# Mutating a minibinder against a bacterial DUF4143 domain-containing protein

Target: MMTCLAYCQERAKEFSCARQLVITLSDEEHCELDVFMLIDNQLALCIECKSGEYRQDIDRYVSLRKRLGLTGKKLVMCVAGLSDEHARGLTAMYDLTFVSEQGLLPHLRTLF

Starting binder: QRQTLILDVIYGGRVARETIEIDEGERPEALARIPNPRSTADIQRFNVIALLRNERTGRQHAHVREIDLPRDDAAPPSLIARLPASGEVWRVN

Every structure and outcome here is computed by a predictive model, and none comes from a binding measurement.

## I10F/L51D

What happens when the starting binder, our first template, takes I10F/L51D?

The calculation strongly disfavors this candidate. In the template, Ile10 lies against target Phe36 and Leu38, and Leu51 against target Leu21 and Phe36. The mutant has no reliable docked position. A charged aspartate on this hydrophobic patch is a likely cause, though the bulkier phenylalanine may contribute.

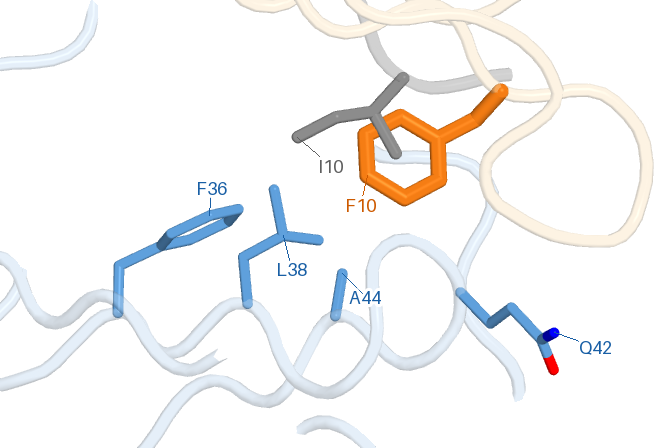
I10F overlaid on the template's pose near target Phe36, Leu38, Gln42 and Ala44, with the old side chain gray, the new one orange and target residues blue. Each close-up shows one of several predicted models, with close polar atoms joined by dashes; the description keeps to bonds found in a majority of the models.

## N36D/V64A

How does the template respond to N36D in a loop and V64A in strand 5?

The pair is predicted to improve binding and becomes the template. Binder residue 36 makes no lasting target contact in either form. Ala64 gives up valine's contact with target Leu25 but keeps its backbone hydrogen bond to target Thr24. Binder Arg65 and Val15 gain bonds to the backbones of target Thr24 and Asn41, respectively. A smaller side chain may help the strands settle together, but neither mutation is tested alone.

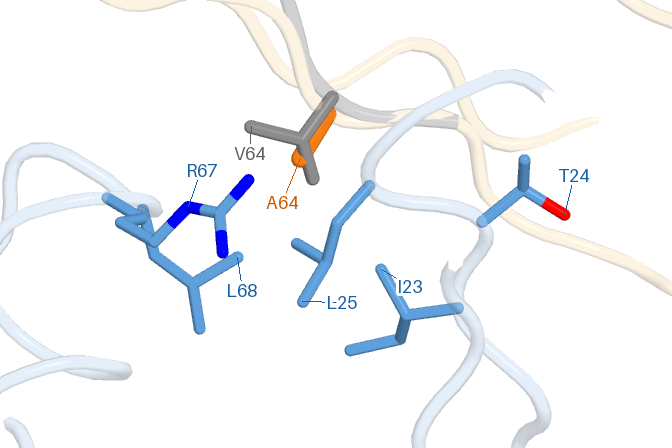
V64A beside target Ile23, Thr24, Leu25, Arg67 and Leu68.

## R65T/V92Y

What follows from R65T in strand 5 with V92Y in strand 7?

This is a predicted gain, and both mutations carry forward. Thr65 loses arginine's bond to target Thr24 and only grazes target Ser26, while Tyr92 just reaches target Asn41, where valine had no steady contact. The binder repositions: its Asp8 and Ile10 leave the target's Phe36/Leu38 patch, and its Ala30, Ala32 and Arg38 engage target Leu38, Asn41 and Lys66, respectively. This new seating may explain the gain.

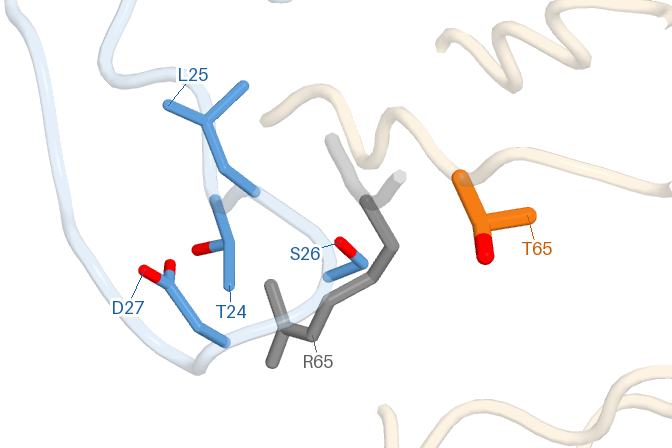
R65T beside target Thr24, Leu25, Ser26 and Asp27.

## T65Q

Does a longer polar side chain, T65Q, make a difference?

It is predicted to be about neutral, so the template keeps threonine. Gln65 rests more fully against target Ser26, but that contact alone apparently adds little.

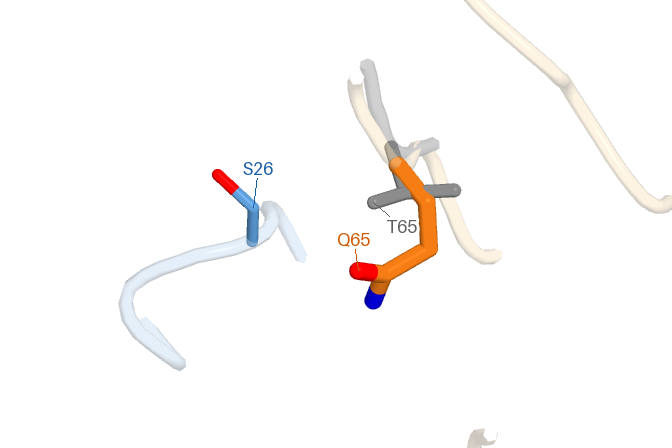
T65Q beside target Ser26.

## N47T/H61R

How do N47T in strand 4 and H61R in strand 5 fare?

They are predicted to be highly deleterious and are dropped. The template's Asn47 touches target Leu68, while its His61 lies on target Val22 and hydrogen-bonds to target Thr24. A branched threonine or a long, charged arginine might fit these sites poorly, but the model finds no convincing complex, leaving the cause open.

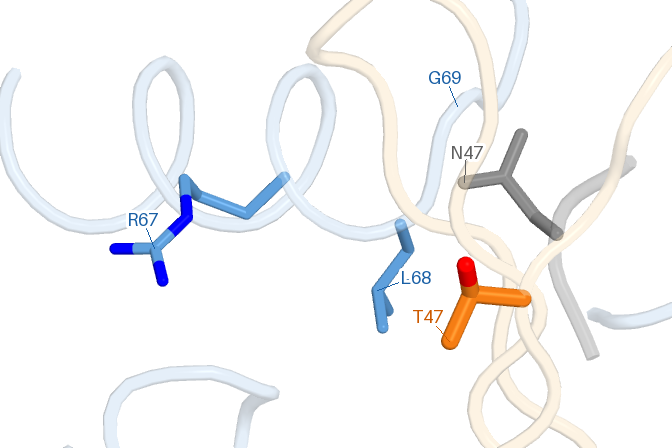
N47T overlaid on the template's pose near target Arg67, Leu68 and Gly69.

## T65R

What if T65R restores the original arginine?

The reversal is favored by the calculation and gives the new template. Arg65 bonds to the backbone of target Thr24 again and leans on target Ser26, while binder Asn47 picks up target Gly69. Arginine's reach and hydrogen-bond donors probably supply what threonine and glutamine do not. Only V92Y now separates this candidate from the N36D/V64A template, so the predicted advance over that design belongs to Tyr92.

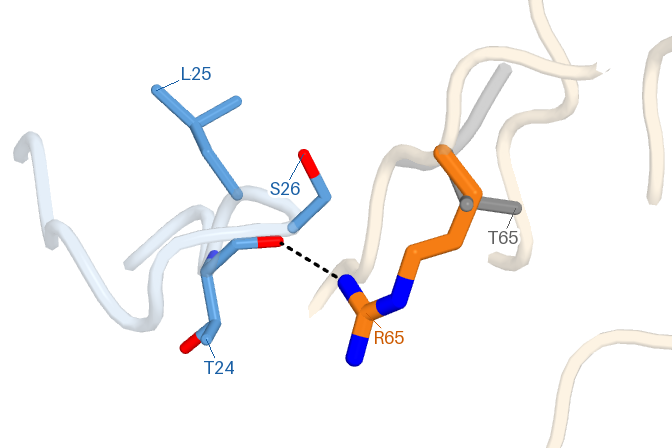
T65R beside target Thr24, Leu25 and Ser26.

## Q60F/H61V

What comes of making strand 5 more hydrophobic with Q60F/H61V?

The result is a predicted loss, and the template stands. Phe60 and Val61 still touch target Ala18 and Val22, but cannot form the side-chain hydrogen bonds that Gln60 makes to the target's Cys17 backbone and His61 to its Thr24. New bonds from binder His63 and Arg65 to target Thr24 apparently fail to compensate.

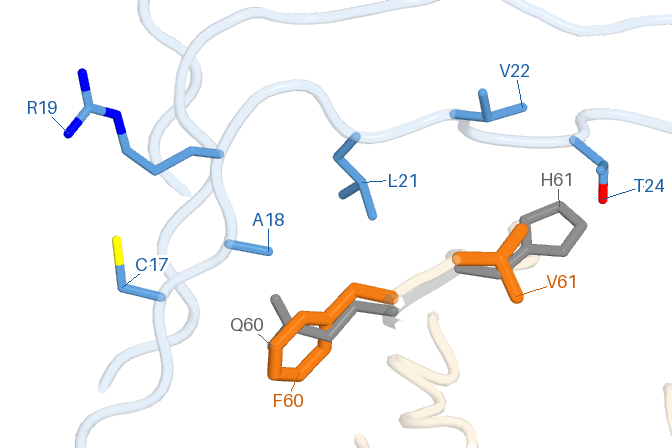
Q60F/H61V beside target Cys17, Ala18, Arg19, Leu21, Val22 and Thr24.

## R38E/Q60E

What is the effect of introducing glutamates through R38E/Q60E?

Binding is predicted to be severely impaired, and neither is kept. The template's loop residue Arg38 touches target Lys66, and its Gln60 bonds to the target's Cys17 backbone. The candidate cannot be placed reliably. Charged glutamate lacks glutamine's donor group, which could matter here, as could the charge reversal in the loop.

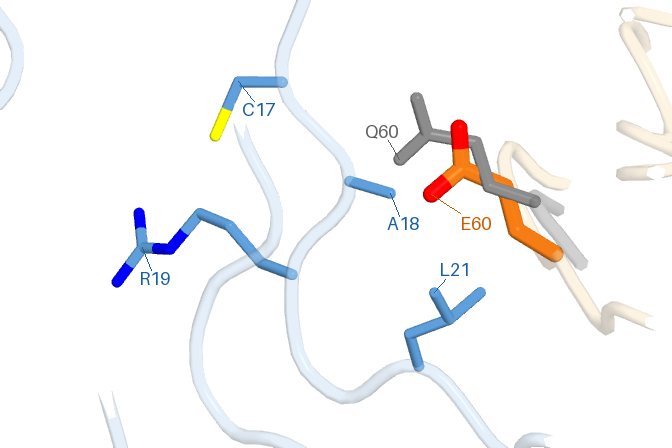
Q60E with target Cys17, Ala18, Arg19 and Leu21.

## E29H/H63N

Where do E29H in strand 3 and H63N in strand 5 lead?

They bring a large predicted loss, leaving the template unchanged. His29 loses glutamate's hydrogen bond to target Ser16, and Asn63 only brushes target Thr24, where histidine sits snugly. The binder slips toward its starting arrangement, with its Ile10 back on target Phe36 and Leu38 and its Tyr92 off target Asn41. Either original residue may help hold the newer seating.

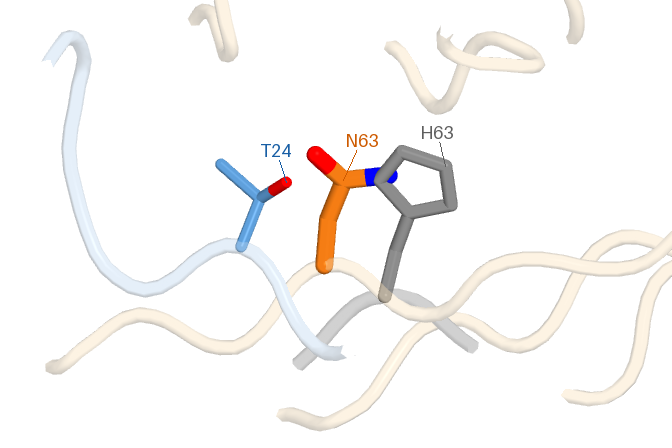
H63N beside target Thr24.

## Q60L/A62L

How does strand 5 respond to the leucines of Q60L/A62L?

This candidate is strongly disfavored by the calculation and set aside. Leu62 retains alanine's backbone bonds to target Val22 and Thr24 and its contacts with target Leu21 and Ile23, and also reaches target Phe36. However, binder Ile49 loses that phenylalanine, and binder Leu60 and Arg65 lack the template's bonds to target Cys17 and Thr24. Bulk at position 62 may merely displace a neighbor while hydrogen bonding suffers.

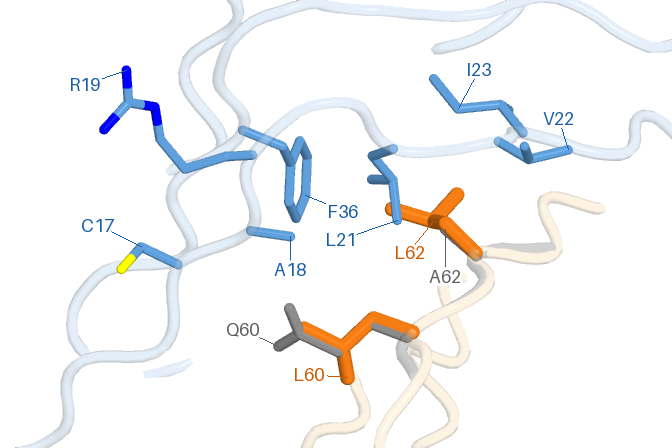
Q60L/A62L beside target Cys17, Ala18, Arg19, Leu21, Val22, Ile23 and Phe36.

## H63Q

What does H63Q do by itself?

It is predicted to impair binding, so histidine stays. Gln63 hardly meets target Thr24, and binder Arg65 loses its bond to that residue's backbone. Contact with target Gly69 passes from binder Asn47 to Pro37. Since asparagine also makes scant contact here, the histidine ring probably covers the threonine better than either amide.

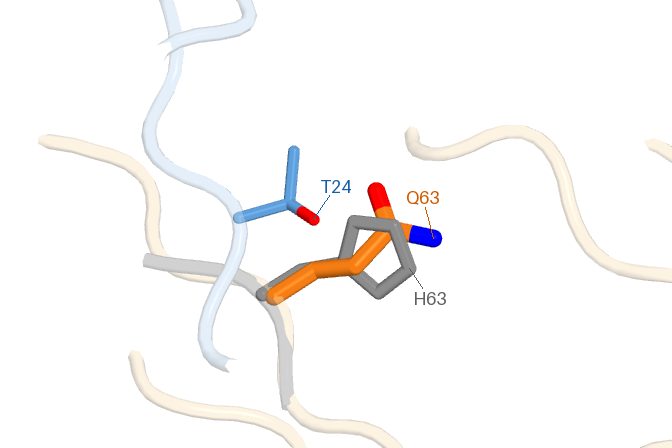
H63Q beside target Thr24.

## L31S/A62M

What results from L31S in strand 3 combined with A62M?

The predicted loss is large, and the template is retained. Its Leu31 only skims target Leu38 and Asn41, whereas its Ala62 sits against target Leu21 and Ile23, amid the paired strands. No dependable complex emerges for the mutant. Methionine may crowd this site, as leucine may, although serine could also weaken the binder's own fold.

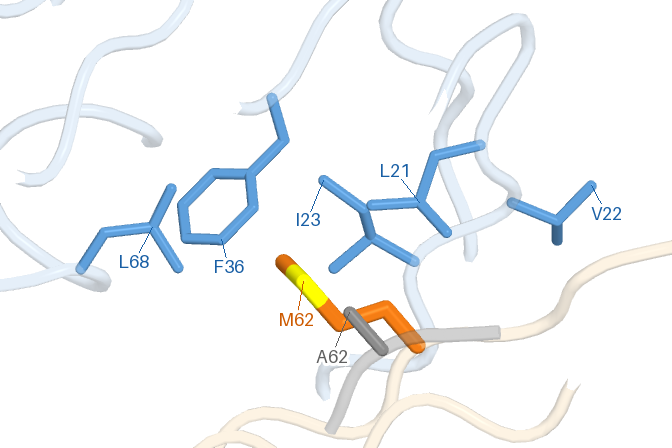
A62M with target Leu21, Val22, Ile23, Phe36 and Leu68.

## A30K/E66D

How does A30K/E66D, lengthening one side chain and shortening another, compare?

The calculation heavily disfavors it, and it is discarded. Lys30 loses alanine's contact with target Leu38. Glu66 lightly touches target Lys66 and Arg67, and Asp66 just the latter. The binder moves, returning its Asp8 and Ile10 to target Leu38 and pulling its Ala32 away. Lysine plausibly suits this close hydrophobic contact poorly.

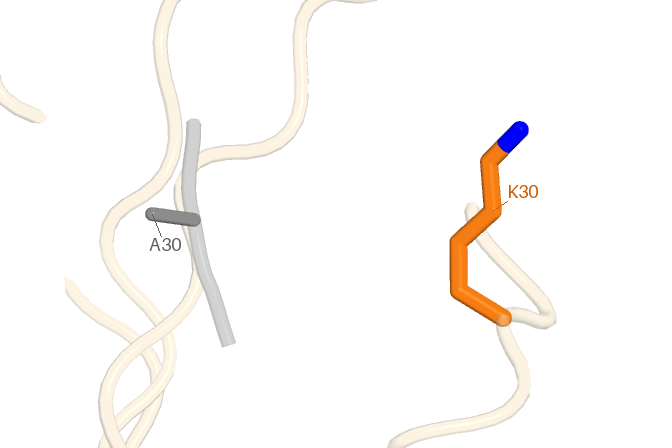
A30K, with the template overlaid on the new pose and no target residue near enough to draw.

## Y92H

What happens when Y92H exchanges one aromatic ring for another?

The mutation is predicted to be strongly deleterious, so tyrosine remains. His92 meets target His30 instead of Asn41, and the binder shifts. Its Ile10 returns to target Phe36 and Leu38, while its Gln60 loses the bond to target Cys17. With either valine or histidine at position 92, binder Ile10 occupies that patch, suggesting that the larger tyrosine supports the alternative seating.

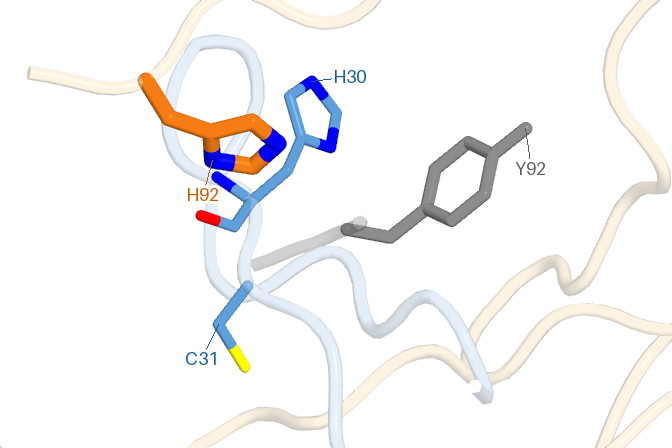
Y92H near target His30 and Cys31, with the template overlaid on the new pose.

## A64T/E66W

What does enlarging strand 5 residues through A64T/E66W bring?

A large predicted loss follows, and neither mutation carries forward. Thr64 adds contacts with target Leu25 and Leu68 but loses alanine's backbone bond to target Ser26. Trp66 bonds to the backbones of target Lys66 and Arg67, residues that glutamate only grazes. Yet the binder shifts, losing Arg65's bond to target Thr24 and Tyr92's contact with target Asn41. The local additions seem to cost strand alignment.

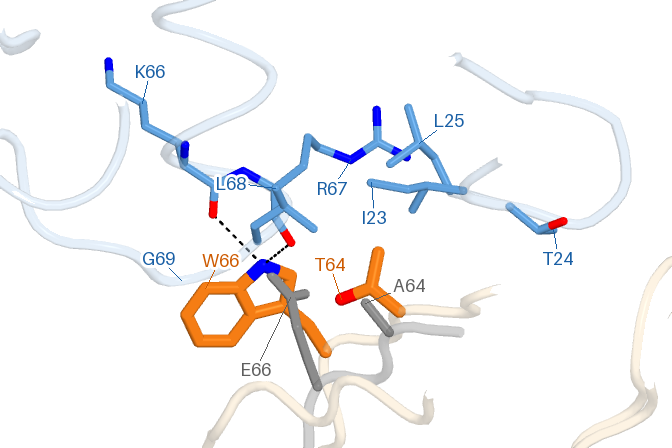
A64T/E66W beside target Ile23, Thr24, Leu25, Lys66, Arg67, Leu68 and Gly69.

## A30L

How does a larger hydrophobic residue in strand 3, A30L, fare?

It is predicted to impair binding sharply, and alanine stays. Leu30 loses contact with target Leu38, which binder Asp8 and Ile10 take over as the pose changes. Binder Tyr92 also leaves target Asn41. The lysine candidate rearranges the same way, so size is a likelier problem here than charge.

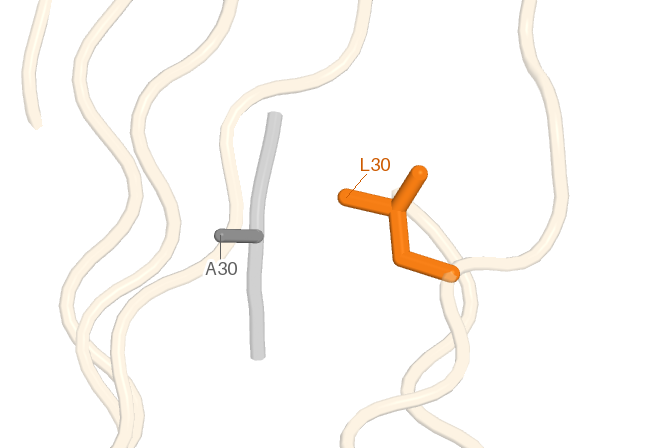
A30L, with the template overlaid on the new pose and no target residue near enough to draw.

## N36D/V64A/V92Y

The best design overall is the template reached with T65R. It carries N36D/V64A/V92Y and shows a large predicted gain over the start, with a confidently modelled interface.

Final binder: QRQTLILDVIYGGRVARETIEIDEGERPEALARIPDPRSTADIQRFNVIALLRNERTGRQHAHAREIDLPRDDAAPPSLIARLPASGEVWRYN

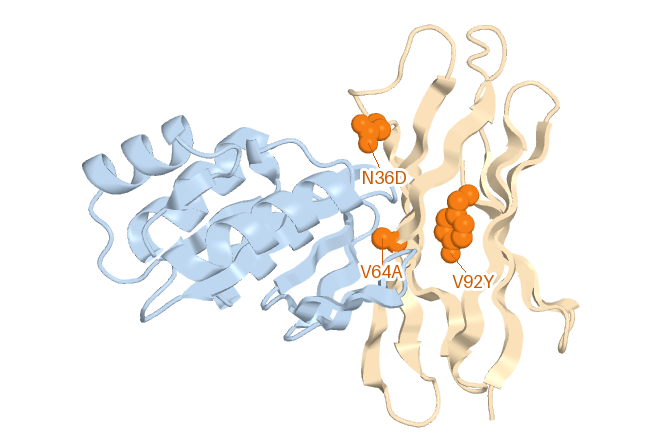
The final complex, with the target pale blue, the binder pale orange and the N36D/V64A/V92Y side chains as orange spheres.

The predictions favor a binder strand that pairs with the target backbone from Val22 to Ser26, using small alanines at binder positions 62 and 64. Around these they favor hydrogen-bonding side chains: Gln60 for target Cys17, and His61 and Arg65 for target Thr24, which the binder's His63 ring also covers. Hydrophobic Ile49 and Leu51 suit the target's Leu21, Phe36 and Leu68, while binder Asn47 and Arg38 meet the end of the nearby target helix.

The preferred seating places the binder's small Ala30 and Ala32 on target Leu38, its Glu29 at target Ser16 and its Tyr92 at target Asn41. Single mutations argue against bulk at binder position 30, glutamine at 63 and histidine at 92. Paired mutations suggest, less certainly, avoiding larger residues at 62 and 64, charge at 51, and loss of hydrogen bonding at 29, 60 and 61. In these models, extra contact seldom helps when it disturbs the strand pairing or the overall seating.